Substitutions in a minibinder against a Gemella GrdX family protein

The target, a GrdX family protein from Gemella or possibly one domain of it: MKLITNNPRFSKEKFKDIEVEYHDIDYLEVLKKVRDYVHENWEVVTHPLYGSVKPNETIYRSVVIKESTDLDVASINLISEAVGTFEKFRKNKEVPHWTDRVKDDFSVIDHDLLSNAIKRIL

The starting 81-residue minibinder: HLSDRELIERAAEIILRIVPPEDRESVARMLDAYVGNLELAFNYLRIQLAILEANAEEYSEEDQALMAEARRLLEEYAARQ

The site combines a helical stretch of the target, Arg101 to Leu113, with loops bearing Ser52, Lys54, Glu57, Lys93, Pro96 and Trp98. The binder meets it with helices 2 and 3. All structures and binding outcomes here are computed, not measured. Each trial alters the binder in the running best and is compared with that design.

1. Problem: Binder Arg46 salt-bridges target Asp105 and lies against Arg101; Ala68 has no steady contact. Is predicted binding preserved in R46Q/A68R? Solution: No, it is greatly reduced, and no reliable pose emerges. Losing the charge pair may contribute, but the substitutions are not tested separately.

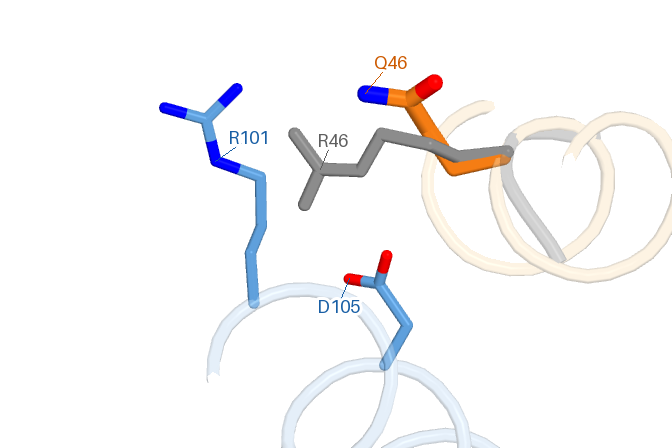
R46Q, overlaid on the earlier pose near target Arg101 and Asp105, with the old side chain gray, the new orange and target residues blue. The close-ups each come from a single predicted structure, whose polar contacts are dashed; the description keeps to bonds found in a majority of the models.

2. Problem: Neither Val35 nor Glu39 touches the target consistently. True or false: V35R/E39K strengthens predicted binding. Solution: True, and this becomes the running best. Neither new side chain makes steady contact, but binder Asn43 gains a hydrogen bond to target Asp105, so any benefit seems indirect.

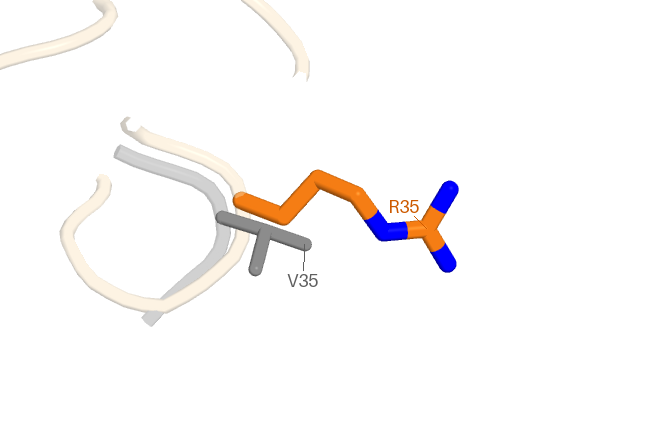
V35R, with no target residue close enough to draw.

3. Problem: Binder Ala50 rests against target Trp98 and Val102. Does A50P strengthen the modelled hold? Solution: No, it weakens greatly, with no dependable pose. Proline lacks the backbone hydrogen a helix needs and probably distorts helix 3 in the middle of the interface.

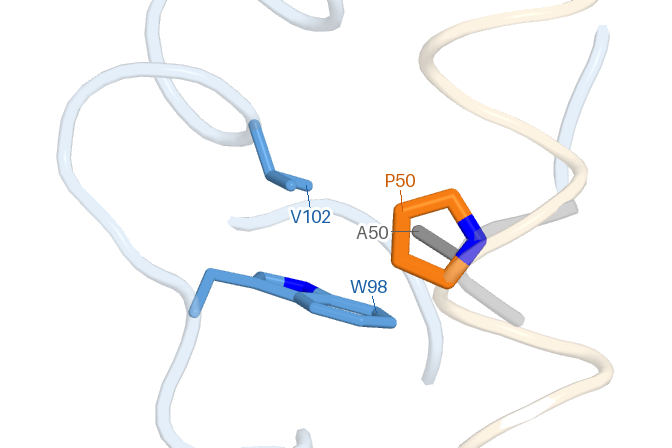
A50P, overlaid on the earlier pose near target Trp98 and Val102.

4. Problem: Ala78, in binder helix 4, has no lasting contact. Will A78D let the binder engage more strongly? Solution: Yes, more strongly in the prediction, and it is carried forward. Asp78 forms a salt bridge with target Arg101, likely adding an anchor from another helix.

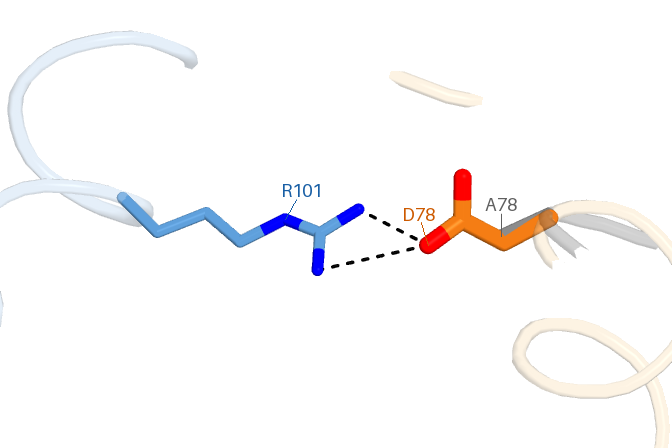
A78D with target Arg101.

5. Problem: Binder Ala54 sits against target Pro96 and Trp98. Is predicted binding preserved in A54T? Solution: Yes, essentially, and the running best stands. Threonine keeps both contacts, suggesting room for a slightly larger group, although binder Ile51 loses target Phe106 and binder Glu58 loses its bridge to Lys93.

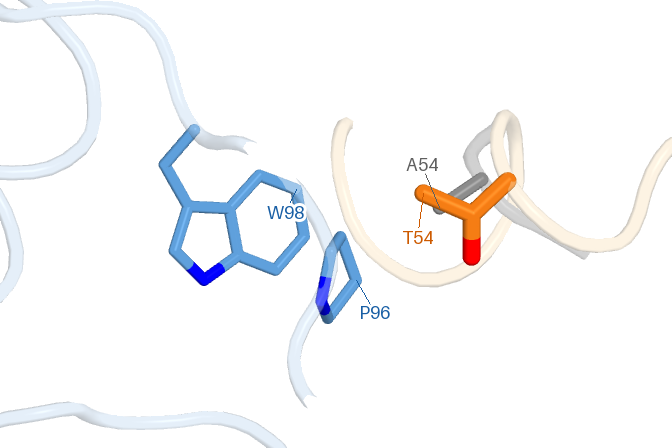
A54T with target Pro96 and Trp98.

6. Problem: Binder Met30 touches target Ser52 and Leu113, Tyr44 touches Ser52 and Ile109, and Glu58 pairs with Lys93. True or false: M30I/Y44F/E58K strengthens predicted binding. Solution: False; it gets much weaker. Ile30 loses steady contact, Phe44 keeps only Ile109, and binder Asn43 loses its hydrogen bond. Lys58 now faces the target's positive Lys93. Repulsion and lost packing are plausible causes, though neither is isolated.

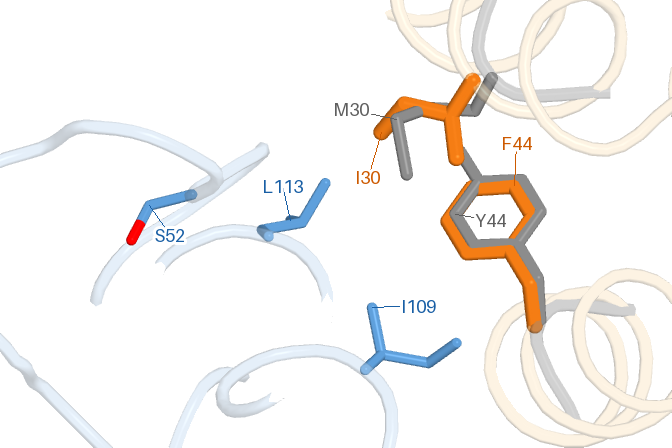
Y44F and M30I with target Ser52, Ile109 and Leu113.

7. Problem: Binder Ile51 nestles among target Glu57, Trp98 and Phe106, while Met30 reaches Ser52 and Leu113 and Glu58 bridges to Lys93. Does M30I/I51Y/E58D strengthen the modelled hold? Solution: No, it is far weaker, and the binder's placement is uncertain. Tyrosine may crowd its niche, and the shorter side chains at 30 and 58 may miss their partners.

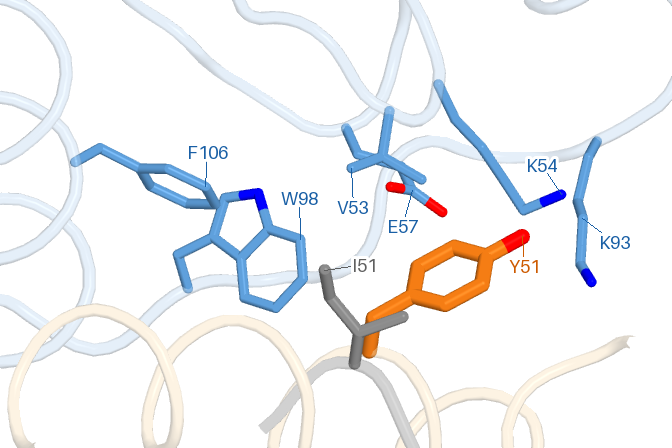
I51Y with target residues including Glu57, Trp98 and Phe106.

8. Problem: Binder Leu40 touches target Asp112; Asn43 hydrogen-bonds to Asp105 and contacts Val108 and Ile109. Will L40V/N43Y let the binder engage more strongly? Solution: No, far less strongly, as computed. Val40 keeps its contact, while Tyr43 touches the same neighbours without the hydrogen bond. Binder Tyr44 gains a bond to target Ser52, but Tyr34 and Arg46 lose some packing, so the bulky ring may be unsettling the fit.

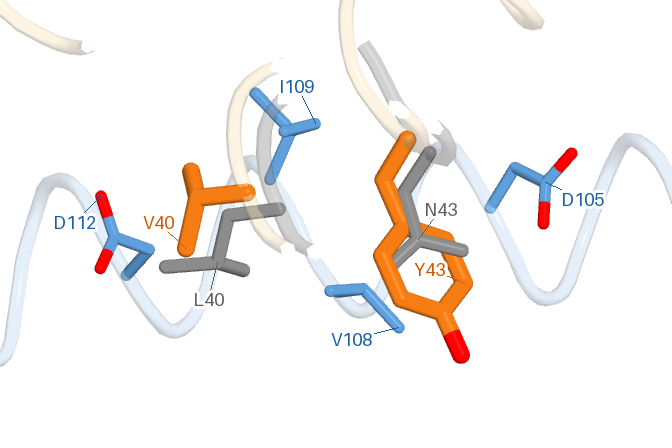
N43Y and L40V with target Asp105, Val108, Ile109 and Asp112.

9. Problem: Binder Tyr44 lies against target Ser52 and Ile109. Is predicted binding preserved in Y44M? Solution: No, it drops sharply. Met44 retains only Ile109. A flexible chain probably fills this space less well than a flat, rigid ring.

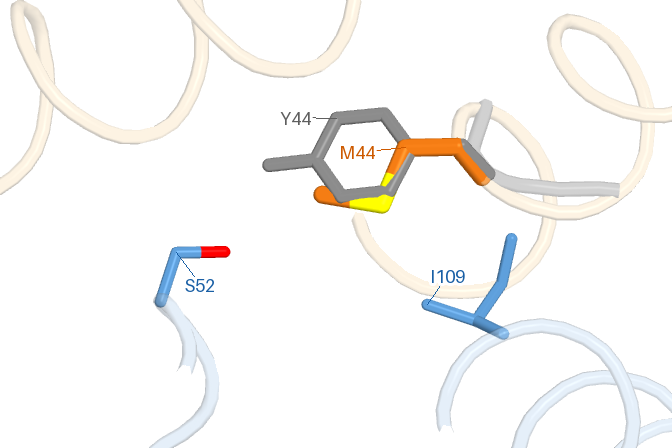
Y44M with target Ser52 and Ile109.

10. Problem: Binder Ser26 and Phe42 lack steady contacts; Asn43 bonds to target Asp105 beside Val108 and Ile109. True or false: S26R/F42A/N43H strengthens predicted binding. Solution: True, and all three are carried forward. Arg26 touches target Ser52 and hydrogen-bonds to its backbone, despite the like charge of Lys54 nearby. His43 keeps asparagine's contacts, Ala42 makes none, and binder Arg46 stops packing against target Arg101. The new loop contact may help, but the credit cannot be divided.

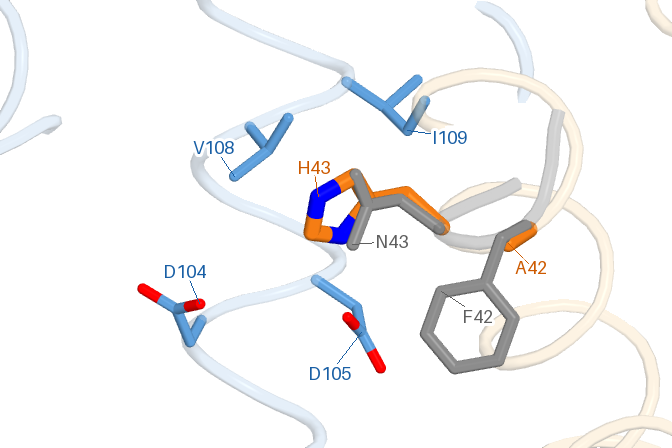
N43H and F42A with target Asp104, Asp105, Val108 and Ile109.

11. Problem: Binder Ile47 contacts target Asp105, Phe106 and Ile109; Ala50 and Ala54 flank Trp98, touching Val102 and Pro96 respectively. Does I47V/A50L/A54E strengthen the modelled hold? Solution: No, it weakens greatly, leaving no trustworthy pose. Larger side chains may collide with Trp98, while valine may underfill position 47.

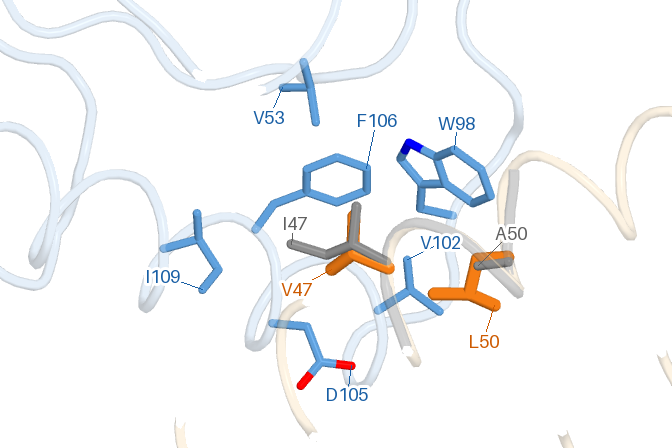
I47V and A50L, overlaid on the earlier pose near target residues including Trp98, Val102 and Phe106.

12. Problem: Binder Tyr44 now hydrogen-bonds to the backbone of target Ser52 and leans on Ile109. Will Y44F let the binder engage more strongly? Solution: No, about as strongly in the prediction, so tyrosine stays. Phe44 keeps Ile109 and gives up the bond. Set beside Y44M, this suggests that the ring matters more than its hydroxyl.

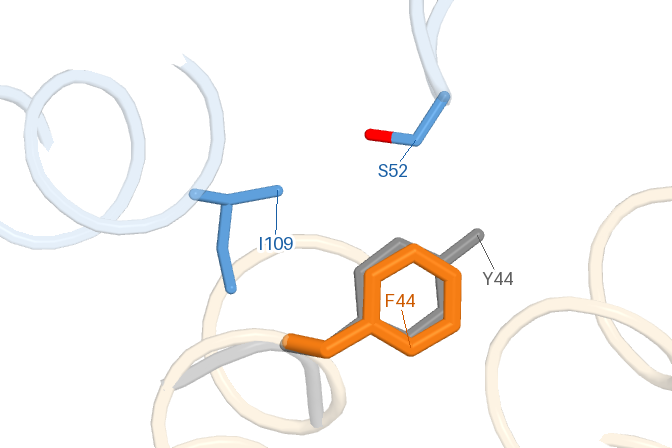
Y44F with target Ser52 and Ile109.

13. Problem: Binder Tyr44 links target Ser52 and Ile109, and Ile47 lies on Asp105, Phe106 and Ile109. Is predicted binding preserved in Y44N/I47F? Solution: No, it is reduced. Asn44 touches only Ile109, while Phe47 adds target Val53 to the existing contacts. The missing ring at 44 is a likely cause, although phenylalanine at 47 could also fit poorly.

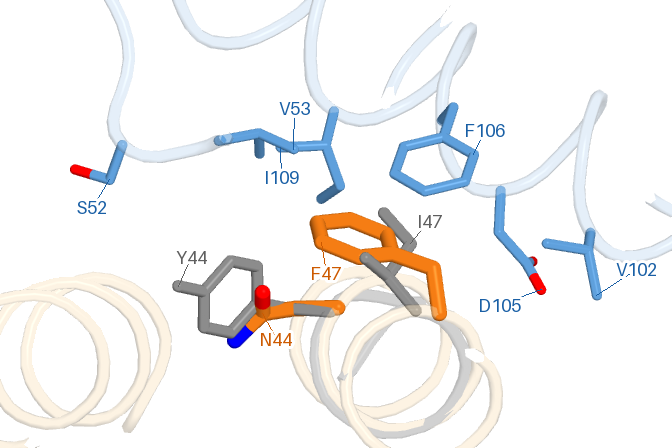
I47F and Y44N with target residues including Ser52, Val53, Phe106 and Ile109.

14. Problem: Binder Arg26 touches target Ser52 and bonds to its backbone, close to Lys54. True or false: R26L strengthens predicted binding. Solution: False; it is essentially unchanged, and arginine stays. Leu26 still touches Ser52. The hydrogen bond may be worth little, or its loss may be offset by relief from the Lys54 repulsion.

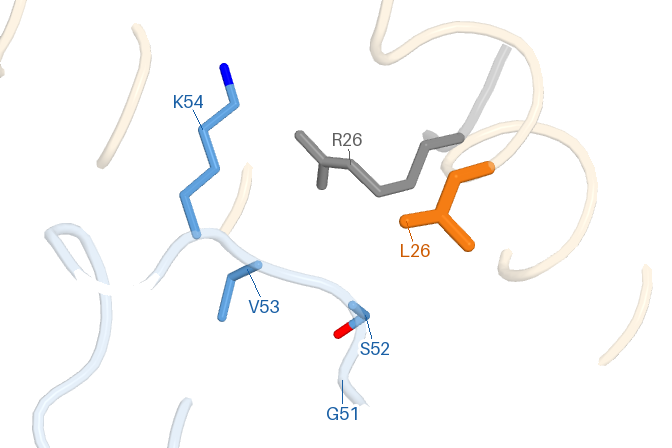
R26L with target Gly51, Ser52, Val53 and Lys54.

15. Problem: Binder His43 hydrogen-bonds to target Asp105, Arg46 salt-bridges it, and Ile47 packs against it, Phe106 and Ile109. Does H43V/R46Y/I47K strengthen the modelled hold? Solution: No, it is much weaker, with no convincing pose. Both polar partners of Asp105 disappear and a charge enters a greasy patch; either could be costly.

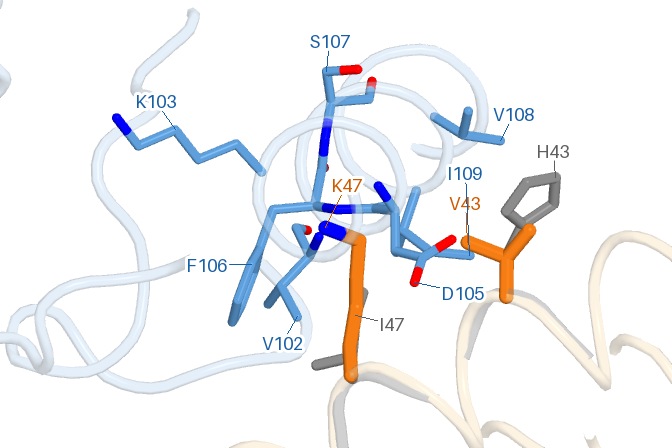
I47K and H43V, overlaid on the earlier pose near target residues including Asp105, Phe106 and Ile109.

16. Problem: Binder Arg46 pairs with target Asp105, and Ile47 covers Asp105, Phe106 and Ile109. Will R46H/I47M let the binder engage more strongly? Solution: No, about as strongly, as computed, so neither is kept. His46 hydrogen-bonds to target Arg101 instead, and Met47 trades Asp105 for Val53. The salt bridge seems replaceable in this setting, so its loss may not fully explain trial 1.

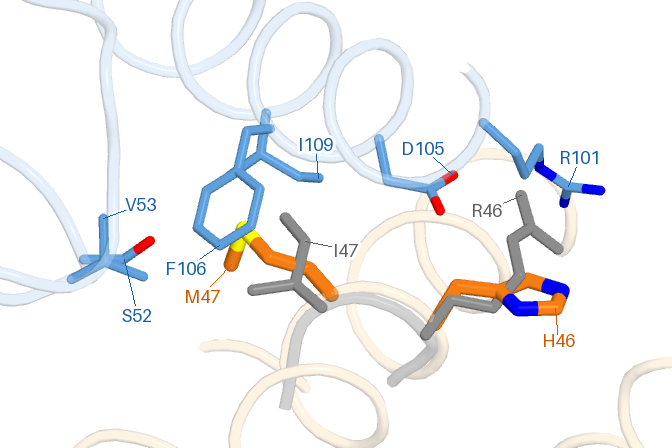
I47M and R46H with target residues including Val53, Arg101, Asp105 and Phe106.

17. Problem: Binder Arg26 bonds to target Ser52, His43 bonds to Asp105, and Gln48 only grazes Ser52 and Val53. Is predicted binding preserved in R26Y/H43N/Q48L? Solution: No, it is reduced. Tyr26 lies against target Gly51 and Ser52 without the bond, Asn43 keeps histidine's contacts, and Leu48 has no steady partner. Binder Met30 loses Ser52 and Ile51 swaps Phe106 for Val53, suggesting a less favorable fit along the target's loop.

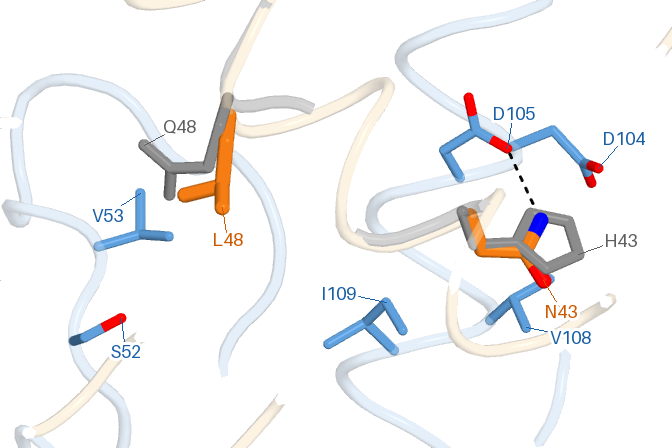
H43N and Q48L with target residues including Ser52, Val53 and Asp105.

18. Problem: Binder Leu40 rests on target Asp112. True or false: L40I strengthens predicted binding. Solution: False; it is essentially unchanged, and leucine stays. The similarly sized isoleucine keeps the contact, though binder Tyr34 stops packing on Asp112. Exact branching appears to matter little here.

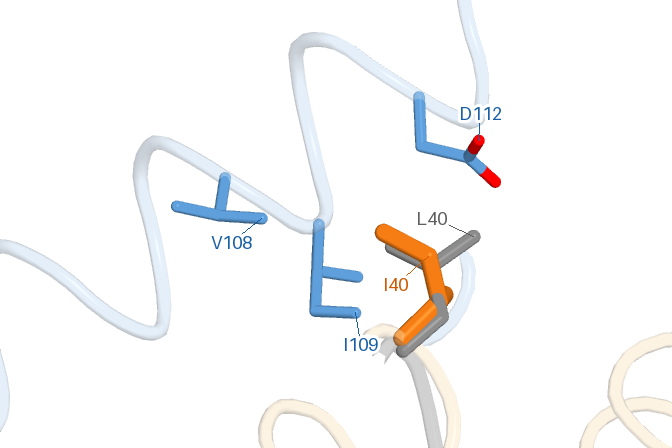
L40I with target Val108, Ile109 and Asp112.

19. Problem: Binder Arg26 bonds to target Ser52, and Ile47 contacts Asp105, Phe106 and Ile109. Does R26H/I47M strengthen the modelled hold? Solution: No, it gets weaker. His26 touches Ser52 without bonding, and Met47 again trades Asp105 for Val53. Binder Asp23 loses its salt bridge to target Lys54, and Met30 loses Ser52. Since Met47 is tolerated alongside His46, suspicion falls on His26 disturbing these loop contacts, though it is not tested alone.

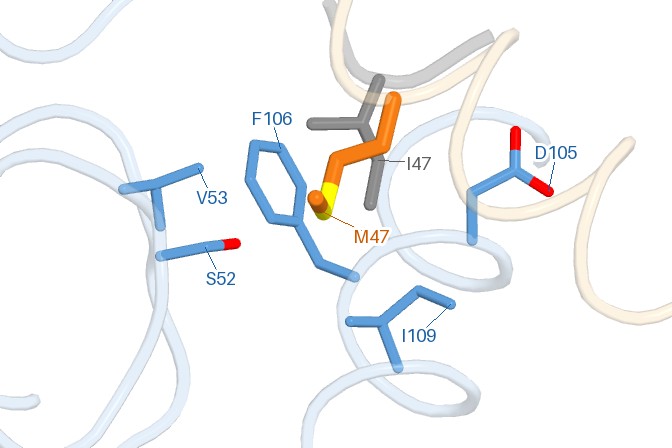
I47M with target Ser52, Val53, Asp105, Phe106 and Ile109.

The best design overall comes from trial 10 and carries S26R/V35R/E39K/F42A/N43H/A78D. It is predicted to bind far better than the start, with a confidently modelled interface.

Its sequence: HLSDRELIERAAEIILRIVPPEDRERVARMLDAYRGNLKLAAHYLRIQLAILEANAEEYSEEDQALMAEARRLLEEYDARQ

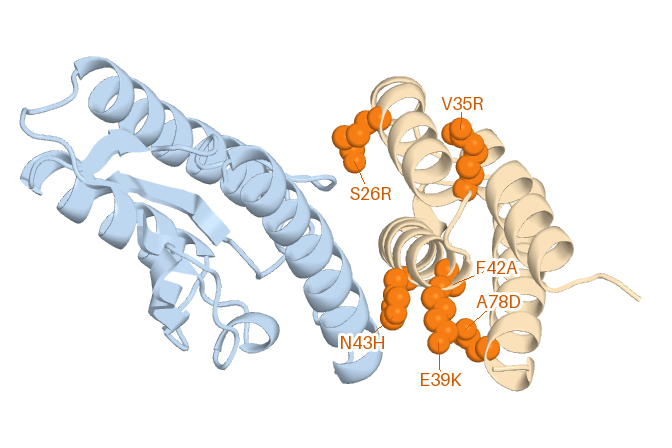
The final complex, with the target pale blue, the binder pale orange and side chains that differ from the start as orange spheres.

The predictions favor an unbroken helix 3 with a nonpolar face toward target Trp98, Phe106 and Ile109. That means an aromatic ring at binder position 44, medium hydrophobic side chains at 40, 47 and 51, and small ones at 50 and 54. On helix 2, Met30 reaches target Leu113, Tyr34 bonds to Asp112, and arginine or leucine at 26 meets Ser52.

Around this core they favor matched polar partners: histidine or asparagine at 43 and arginine at 46 for target Asp105, and acids at 23, 58 and 78 for target Lys54, Lys93 and Arg101. Of these, only Asp78 shows its benefit in isolation. The Arg35/Lys39 pair is also favored, without direct contact.

The predictions most clearly disfavor proline at 50 and methionine in place of the ring at 44. On the weaker evidence of combined substitutions, they also argue against bulk near target Trp98, lysine at 47 or 58, isoleucine at 30, tyrosine at 43, and tyrosine or histidine at 26.